# Shaping a minibinder for an SMI1/KNR4 family protein

The target, an SMI1/KNR4 family protein: MTEARLPPGWTLQRVRDVSGDREALPLGPDRAVKWVGGGGLPEELRPEIVLGFHGLCLVKPVDDDDWYMGSLYDDGDIDCWSVYADLHGALRGL

The starting design, a helical minibinder of 85 residues: SAVEELIEIRDELEELLEEIGPSITPEQAARIVALRRRRSEEMERVRDSVDPETLERLRAAYAEVLSELQRRVRENPEVFMLLRQ

The two are predicted to dock like this:
């Protein structure tokens, strides 16, 4: 089951309030996501949770407790270029 | 002010978008990284001092310009080496 999900303990309203994006929404995780913020070739991320913010996005990978911030393209692909230790900090940095 | 700085960052990204040719130079890529870092810092400073509608407009304007710049970076694999935080 790969439907859109919210992180445990967070409501959509809380995500919207903290980010300041009244149209924030969860997106399906079944999409190509790459980490491009490193010093080498792009690395694939395995997304568990994806949150959308008017073309910006936050991604929580399956095997990583960090939240990755990136760009959501028209084809649904995501390139992530920043990383945060927790969701609250990531939301405030959008 | 932080709001004015966010507007300037967006304008600088827009100027960069006008400068970029078919490919991005390492210098342009480094500028994008620096602008994203400044933007993240300034957003942290402003989100408690502006109303939600103003914050949403600032984010939407930034997302539009950044998405186009990131698309061009995505098309140039060498630039990924320079996008470190």
């Amino acid at each position: 089951m790969t439907e859109a999900r919210l992180p445990p303990g967070w409501t959509l309203q809380r995500v919207r309030d903290v980010s300041g994006d009244r149209e924030a929404l969860p997106l399906g995780p079944d999409r190509a996501v790459k980490w491009v913020g490193g010093g080498g070739l792009p690395e694939e991320l395995r997304p568990e949770i994806v949150l959308g913010f008017h073309g910006l996005c936050l991604v929580k990978p399956v095997d990583d407790d960090d939240w990755y911030m990136g760009s959501l393209y028209d084809d649904g692909d995501i390139d992530c270029w920043s990383v945060y230790a927790d969701l609250h900090g990531a939301l405030r940095g959008l | 002010s932080a709001v004015e700085e966010l507007i300037e960052i967006r304008d600088e990204l827009e100027e960069l978008l006008e400068e970029i040719g078919p490919s991005i130079t390492p210098e342009q890529a480094a500028r994008i990284v620096a602008l994203r870092r400044r933007r993240s810092e300034e957003m942290e400073r402003v989100r408690d001092s502006v109303d939600p509608e103003t914050l949403e407009r600032l984010r939407a304007a930034y997302a539009e310009v950044l998405s186009e710049l990131q698309r061009r970076v995505r098309e140039n694999p060498e630039v990924f080496m320079l996008l470190r935080q």

The target site centred on strands carrying the hydrophobic side chains F53, L56, Y73, W81 and Y84, along with the acidic D79. Around them lay three more target segments: V18 to D21, a glycine-rich loop from V36 to P42, and the end of the chain, L91 to L94.

All structures and binding outcomes here were computed rather than measured. Each candidate made a few substitutions in the parent, the best binder up to that point. The first parent was the starting design, which had no reliably predicted position on the target.

## 1. E44Q + F80K

Owing to E44Q + F80K, the modelled complex weakened. The binder lost a negative charge on helix 2 and traded an aromatic ring for lysine on helix 4. Neither design had a dependable pose, so contacts could not explain the decline.

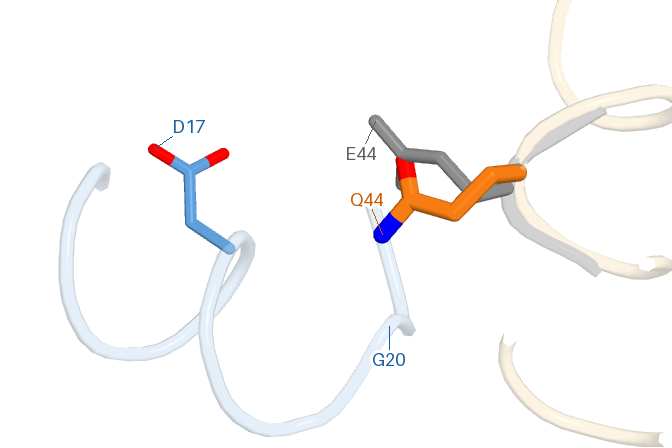
E44Q near target D17 and G20 in an overlay, with the old side chain gray, the new one orange and target residues blue. Only one of the repeated predictions is pictured each time, with dashes for its possible hydrogen bonds; the discussion ignores those that don't recur across predictions.

## 2. E44Q + E56D + R59E

Once E44Q + E56D + R59E was in place, binding was expected to decrease relative to the parent. Besides neutralizing position 44, this candidate shortened an acid and reversed a charge on helix 3. Its placement remained uncertain, as did the cause.

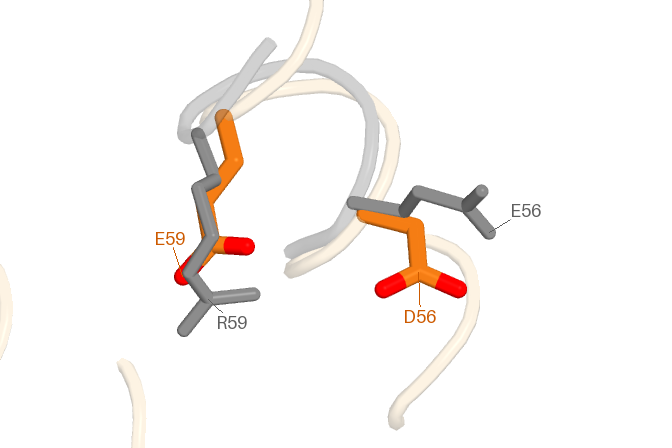
R59E and E56D in an overlay, with no target residue near enough to draw.

## 3. E44D + E56T + R59E

Under E44D + E56T + R59E, predicted affinity moved downward. The charge reversal at binder position 59 was shared with the previous candidate, making it a suspect, but it was never tested alone and there was no trustworthy interface to inspect.

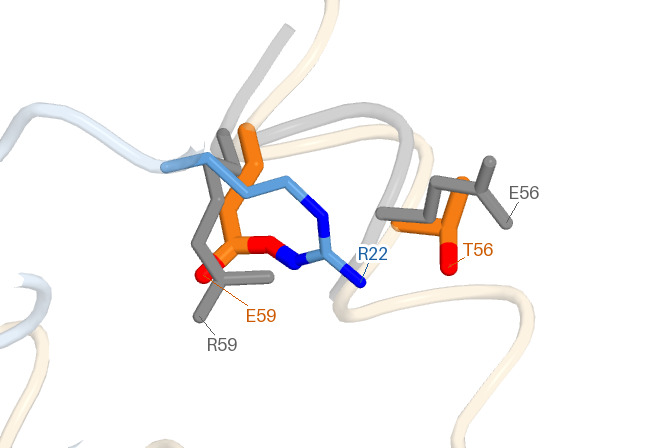
R59E and E56T in an overlay, with target R22.

## 4. S67D + Q70E

For S67D + Q70E, predicted affinity was compromised. Two neutral polar side chains on binder helix 3 became acids. The binder still found no convincing position, leaving the result without a structural explanation.

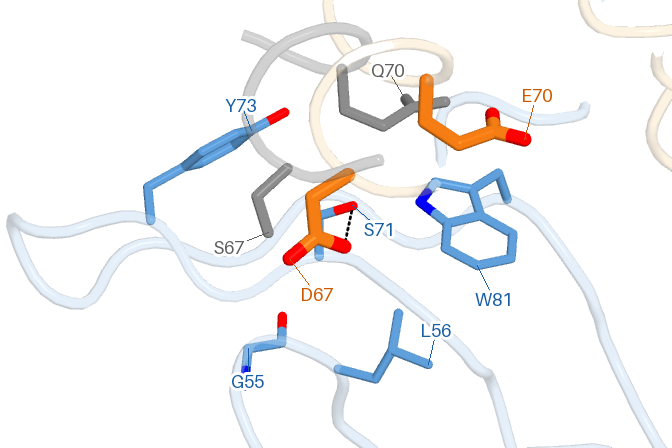
Q70E and S67D with target G55, L56, S71, Y73 and W81.

## 5. R47Y + M81T

Next came R47Y + M81T, which hurt predicted binding. An aromatic ring replaced a positive charge on binder helix 2, and a short polar side chain replaced methionine on helix 4. The pose was too uncertain to reveal what either did.

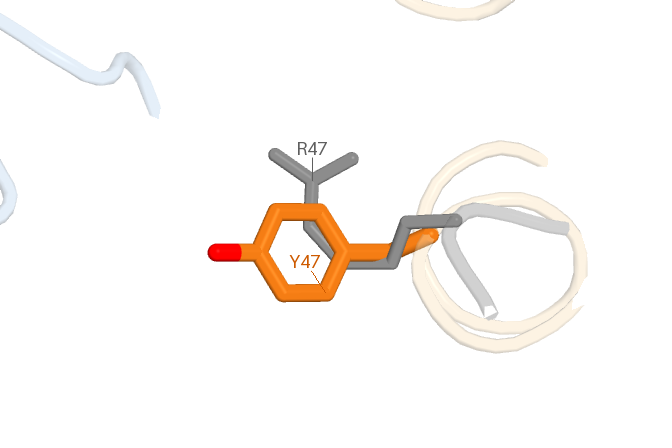
R47Y in an overlay, with no target residue within drawing range.

## 6. R39M + R59N

With R39M + R59N, the computed complex grew weaker. Two binder arginines gave way to neutral residues, but without a settled pose the decline could not be traced to any contact. The starting design remained the parent.

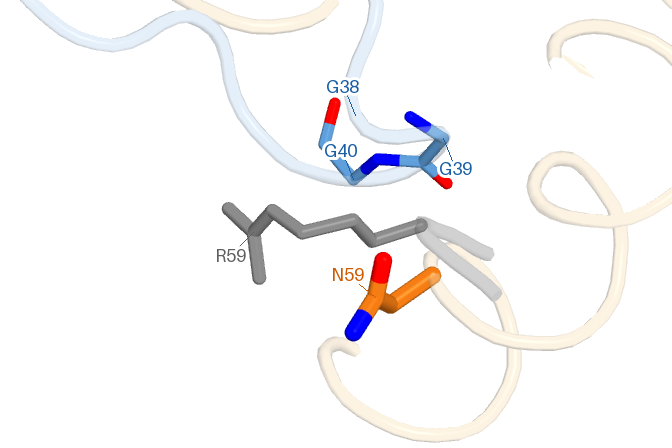
R59N in an overlay, beside target G38, G39 and G40.

## 7. R47H + L66I + R71Q

Once R47H + L66I + R71Q was introduced, binding was expected to increase greatly, and this candidate became the parent.

The binder now took up a well-defined position. On helix 2, its H47 hydrogen-bonded to the backbone of target V18 and rested against target S19 and R92. On helix 3, its I66 lay against target W81, while its Q71 only grazed target Y73.

Histidine is shorter than arginine and usually neutral, so it plausibly made a better neighbour for the target's positive R92. Isoleucine offered a greasy surface to the tryptophan ring. All three substitutions arrived together, however, so none could claim the gain alone.

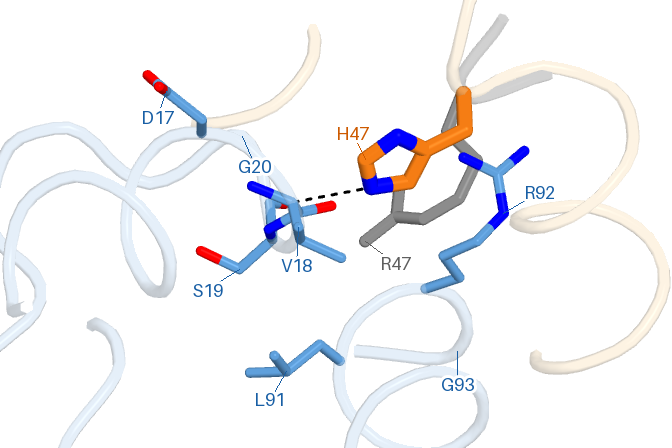
R47H with target D17 to G20 and L91 to G93.

## 8. S1N + R59T + Q70E

Under S1N + R59T + Q70E, modelled affinity fell. In the parent, binder R59 hydrogen-bonded to the backbones of target S19 and L94, formed a salt bridge with target D21, and leaned on target F53 and L94. The candidate adopted a different pose, with its T59 beside target G39 and G40.

Threonine probably lacked the reach and charge to stand in for arginine. Binder position 70 also lost most of its contact with target W81, while position 1 made no lasting contact in either design.

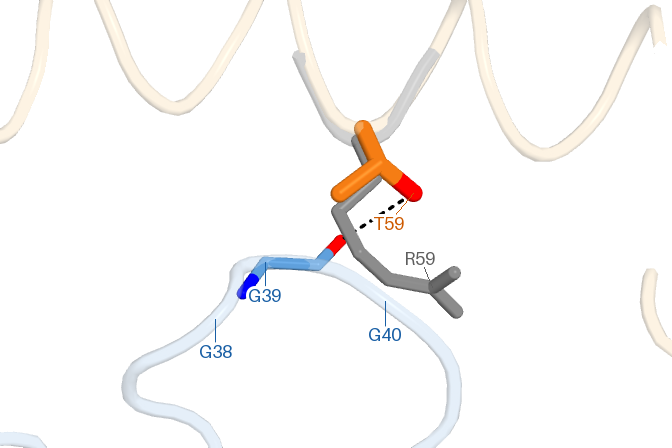
R59T in an overlay, with target G38, G39 and G40.

## 9. R39V + Y62W + R74Y

The affinity prediction for R39V + Y62W + R74Y came out worse than the parent's. Binder R39 had hydrogen-bonded to the backbones of target G93 and L94, and binder Y62 had touched target L56. Neither replacement kept a steady contact.

Binder Y74 lay against target V36 and D79 but could not reproduce arginine's salt bridge to that aspartate. The lost polar interactions may have outweighed the new packing.

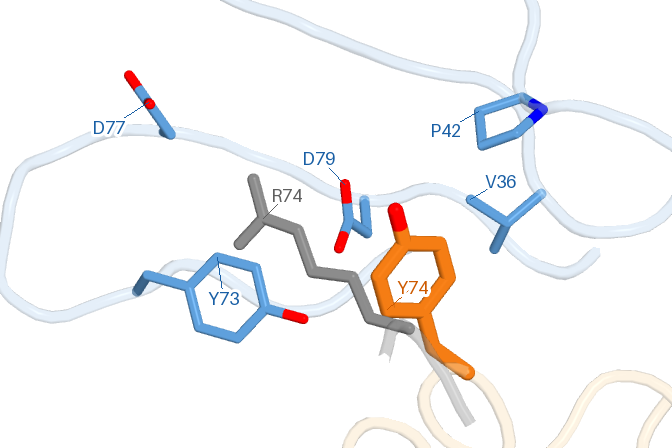
R74Y with target V36, P42, Y73, D77 and D79.

## 10. P52H + R59V + I66K

Then came P52H + R59V + I66K. It hurt predicted binding badly, and the binder could no longer be placed reliably.

On helix 3, valine could supply none of the side-chain hydrogen bonds or charge of binder R59, and lysine put a charge where binder I66 had met target W81. Either might have been costly. Binder P52 had only brushed target G20 and R22, though its replacement could also have mattered.

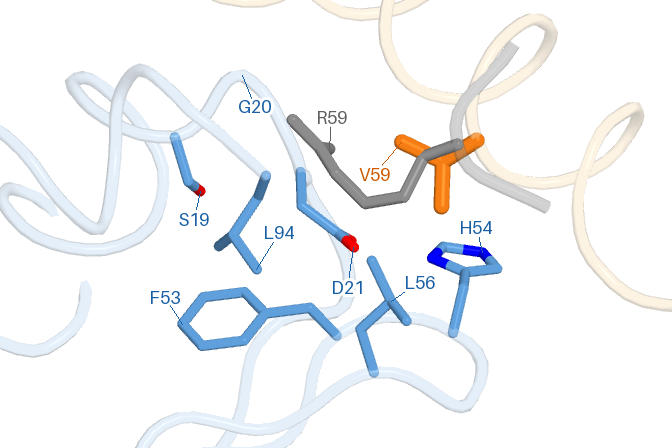
R59V in an overlay, with target S19, G20, D21, F53, H54, L56 and L94.

## 11. Y62F + Q70M

Owing to Y62F + Q70M, the modelled complex strengthened, and both substitutions were carried forward. Binder Q70 had rested on target W81, whereas M70 reached target S71 and Y73 as well. A flexible, nonpolar methionine plausibly suited this aromatic patch better than an amide did.

Binder F62 lost tyrosine's contact with target L56. Elsewhere, hydrogen bonds appeared from binder S40, H47 and Q85 to target G93, R92 and G37, respectively, so the benefit may have been spread across the interface.

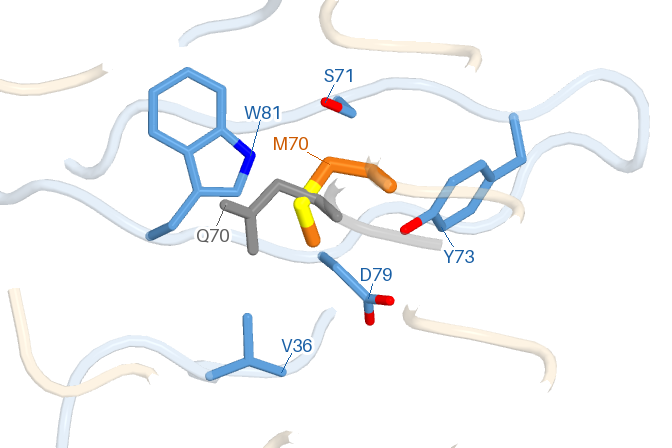
Q70M with target V36, S71, Y73, D79 and W81.

## 12. E44A + E56V + S67A

Once E44A + E56V + S67A was added, binding was expected to rise, making this the new parent. Binder E56 had formed a salt bridge with target R22 but also sat near the negative target D21. Valine simply rested against that aspartate, perhaps relieving repulsion.

Binder A44 gave up a salt bridge to target R92 while keeping a backbone hydrogen bond to it, and position 67 stayed in only light contact. Evidently, those salt bridges were dispensable in this combination.

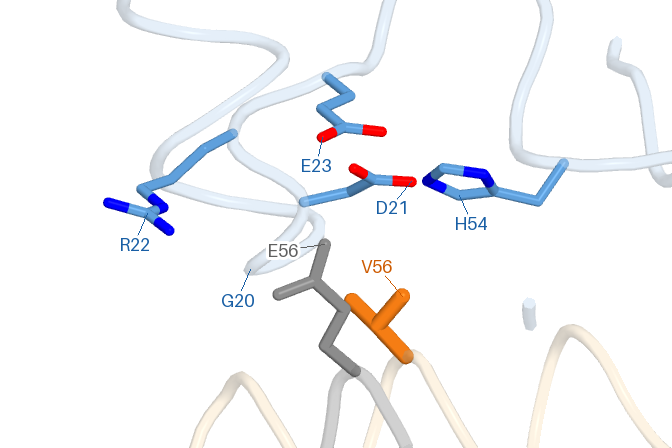
E56V with target G20, D21, R22, E23 and H54.

## 13. R36L + R74H

Under R36L + R74H, predicted affinity hardly moved, and the parent was kept. Binder L36 lay against target W81 as arginine had, suggesting that this contact did not need a charge.

Binder H74 lost the salt bridge to target D79, but stayed against target Y73, touched target D77 and hydrogen-bonded to target D75. Together with new hydrogen bonds from binder R37 to the target backbone, this may have balanced the losses.

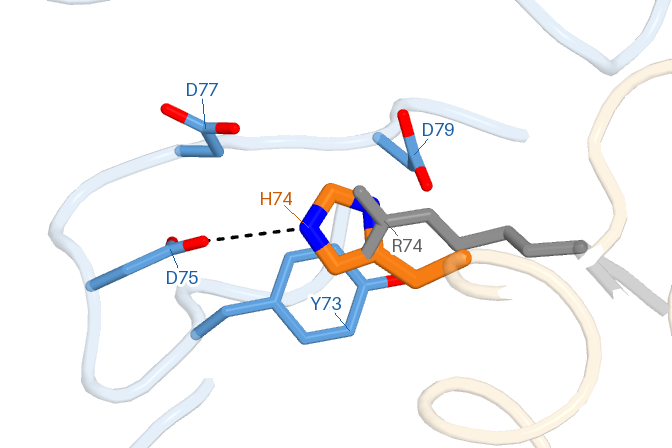
R74H with target Y73, D75, D77 and D79.

## 14. M43K + A60I + M81A

For M43K + A60I + M81A, predicted affinity was severely compromised. Binder M43 had nestled against target L94, and binder M81 against target G40. Their replacements made only glancing contacts, and binder R39, S40 and A44 lost hydrogen bonds.

A charge beside the target's leucine may have unsettled helix 2, while alanine was probably too short to pack against the loop. Closer contact between binder I60 and target H54 did not compensate.

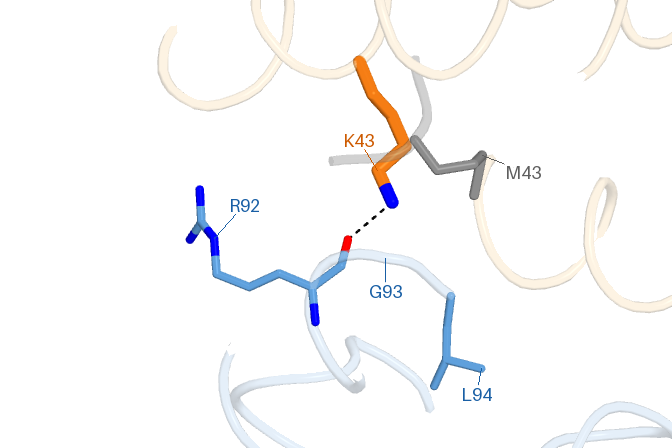
M43K with target R92, G93 and L94.

## 15. I9V + Q71R + M81A

The next candidate, I9V + Q71R + M81A, hurt predicted binding greatly. Binder R71 merely skimmed target Y73, where glutamine had packed, and binder A81 lost the contact with target G40. Position 9, on helix 1, had no steady contact before or after.

Both candidates containing M81A fell steeply, which pointed to a role for the methionine without isolating it.

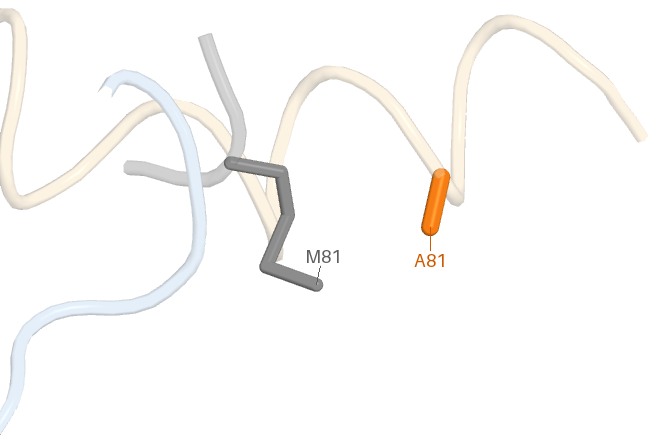
M81A in an overlay, with no target residue close enough to show.

## 16. A44W + R74I + Q85Y

With A44W + R74I + Q85Y, the computed complex weakened sharply. Binder W44 leaned on target R92 without alanine's backbone hydrogen bond. Binder I74 touched target V36, D79 and W81 but offered no salt bridge, and binder Y85 lost the backbone hydrogen bond to target G37.

The pose shifted too, possibly because the bulky rings did not fit where the two backbones had approached closely.

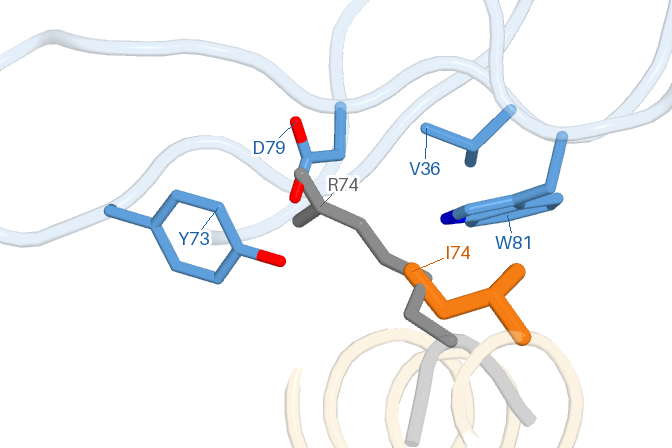
R74I in an overlay, with target V36, Y73, D79 and W81.

## 17. R39M + S40T + R84Q

Once R39M + S40T + R84Q was in place, binding was expected to drop far below the parent's. Binder M39 rested on target W81 instead of hydrogen-bonding to the backbones of target G93 and L94. Binder T40 kept a hydroxyl yet lost serine's bonds to target Y84 and G93. Binder Q84 still touched target G38, but no longer bonded to its backbone.

The combined loss of hydrogen bonds was a likely cause, though the individual effects could not be separated.

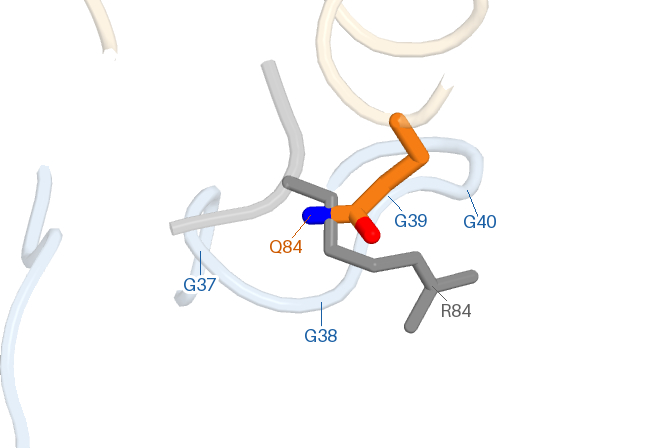
R84Q in an overlay, with target G37, G38, G39 and G40.

## The final design

Candidate 12 was the best overall, with far better predicted binding than the start. It carried E44A + R47H + E56V + Y62F + L66I + S67A + Q70M + R71Q.

Its sequence: SAVEELIEIRDELEELLEEIGPSITPEQAARIVALRRRRSEEMARVHDSVDPETLVRLRAAFAEVIAELMQRVRENPEVFMLLRQ

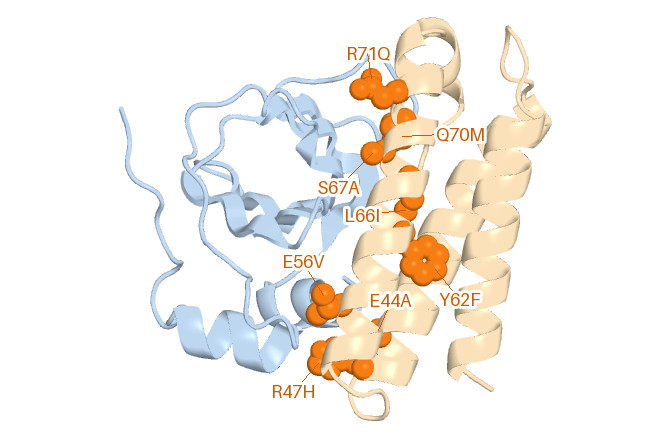
The whole final complex, with the target pale blue, the binder pale orange and side chains that differ from the start as orange spheres.

## What this target wants from a binder

The predictions favored nonpolar side chains over the target's strands. Binder I66 and M70 covered target W81, and a small A63 fitted against target G55 and L56. At the edge of this patch, binder Q71 and R74 met target Y73, with the arginine also pairing with target D79. Leucine at binder position 36 and histidine at 74 were tolerated together.

They also favored hydrogen bonds to the target's exposed backbone. Binder R39 and S40 held the end of the target chain, with binder M43 against target L94 and a compact A44 bonding to target R92. Binder H47 and R59 reached target V18 and S19, while the binder's uncharged V56 sat beside target D21. The target's glycine-rich loop received hydrophobic packing from binder F80 and M81 and hydrogen bonds from binder R84 and Q85.

Since substitutions always came in groups, the warnings are inferences. The predictions went against binders that replaced R39 or R59, put charges at 43, 66 or 70, shortened M81, or placed large rings at 44 and 85. They favored adding hydrophobic contact where the surrounding hydrogen bonds could largely survive.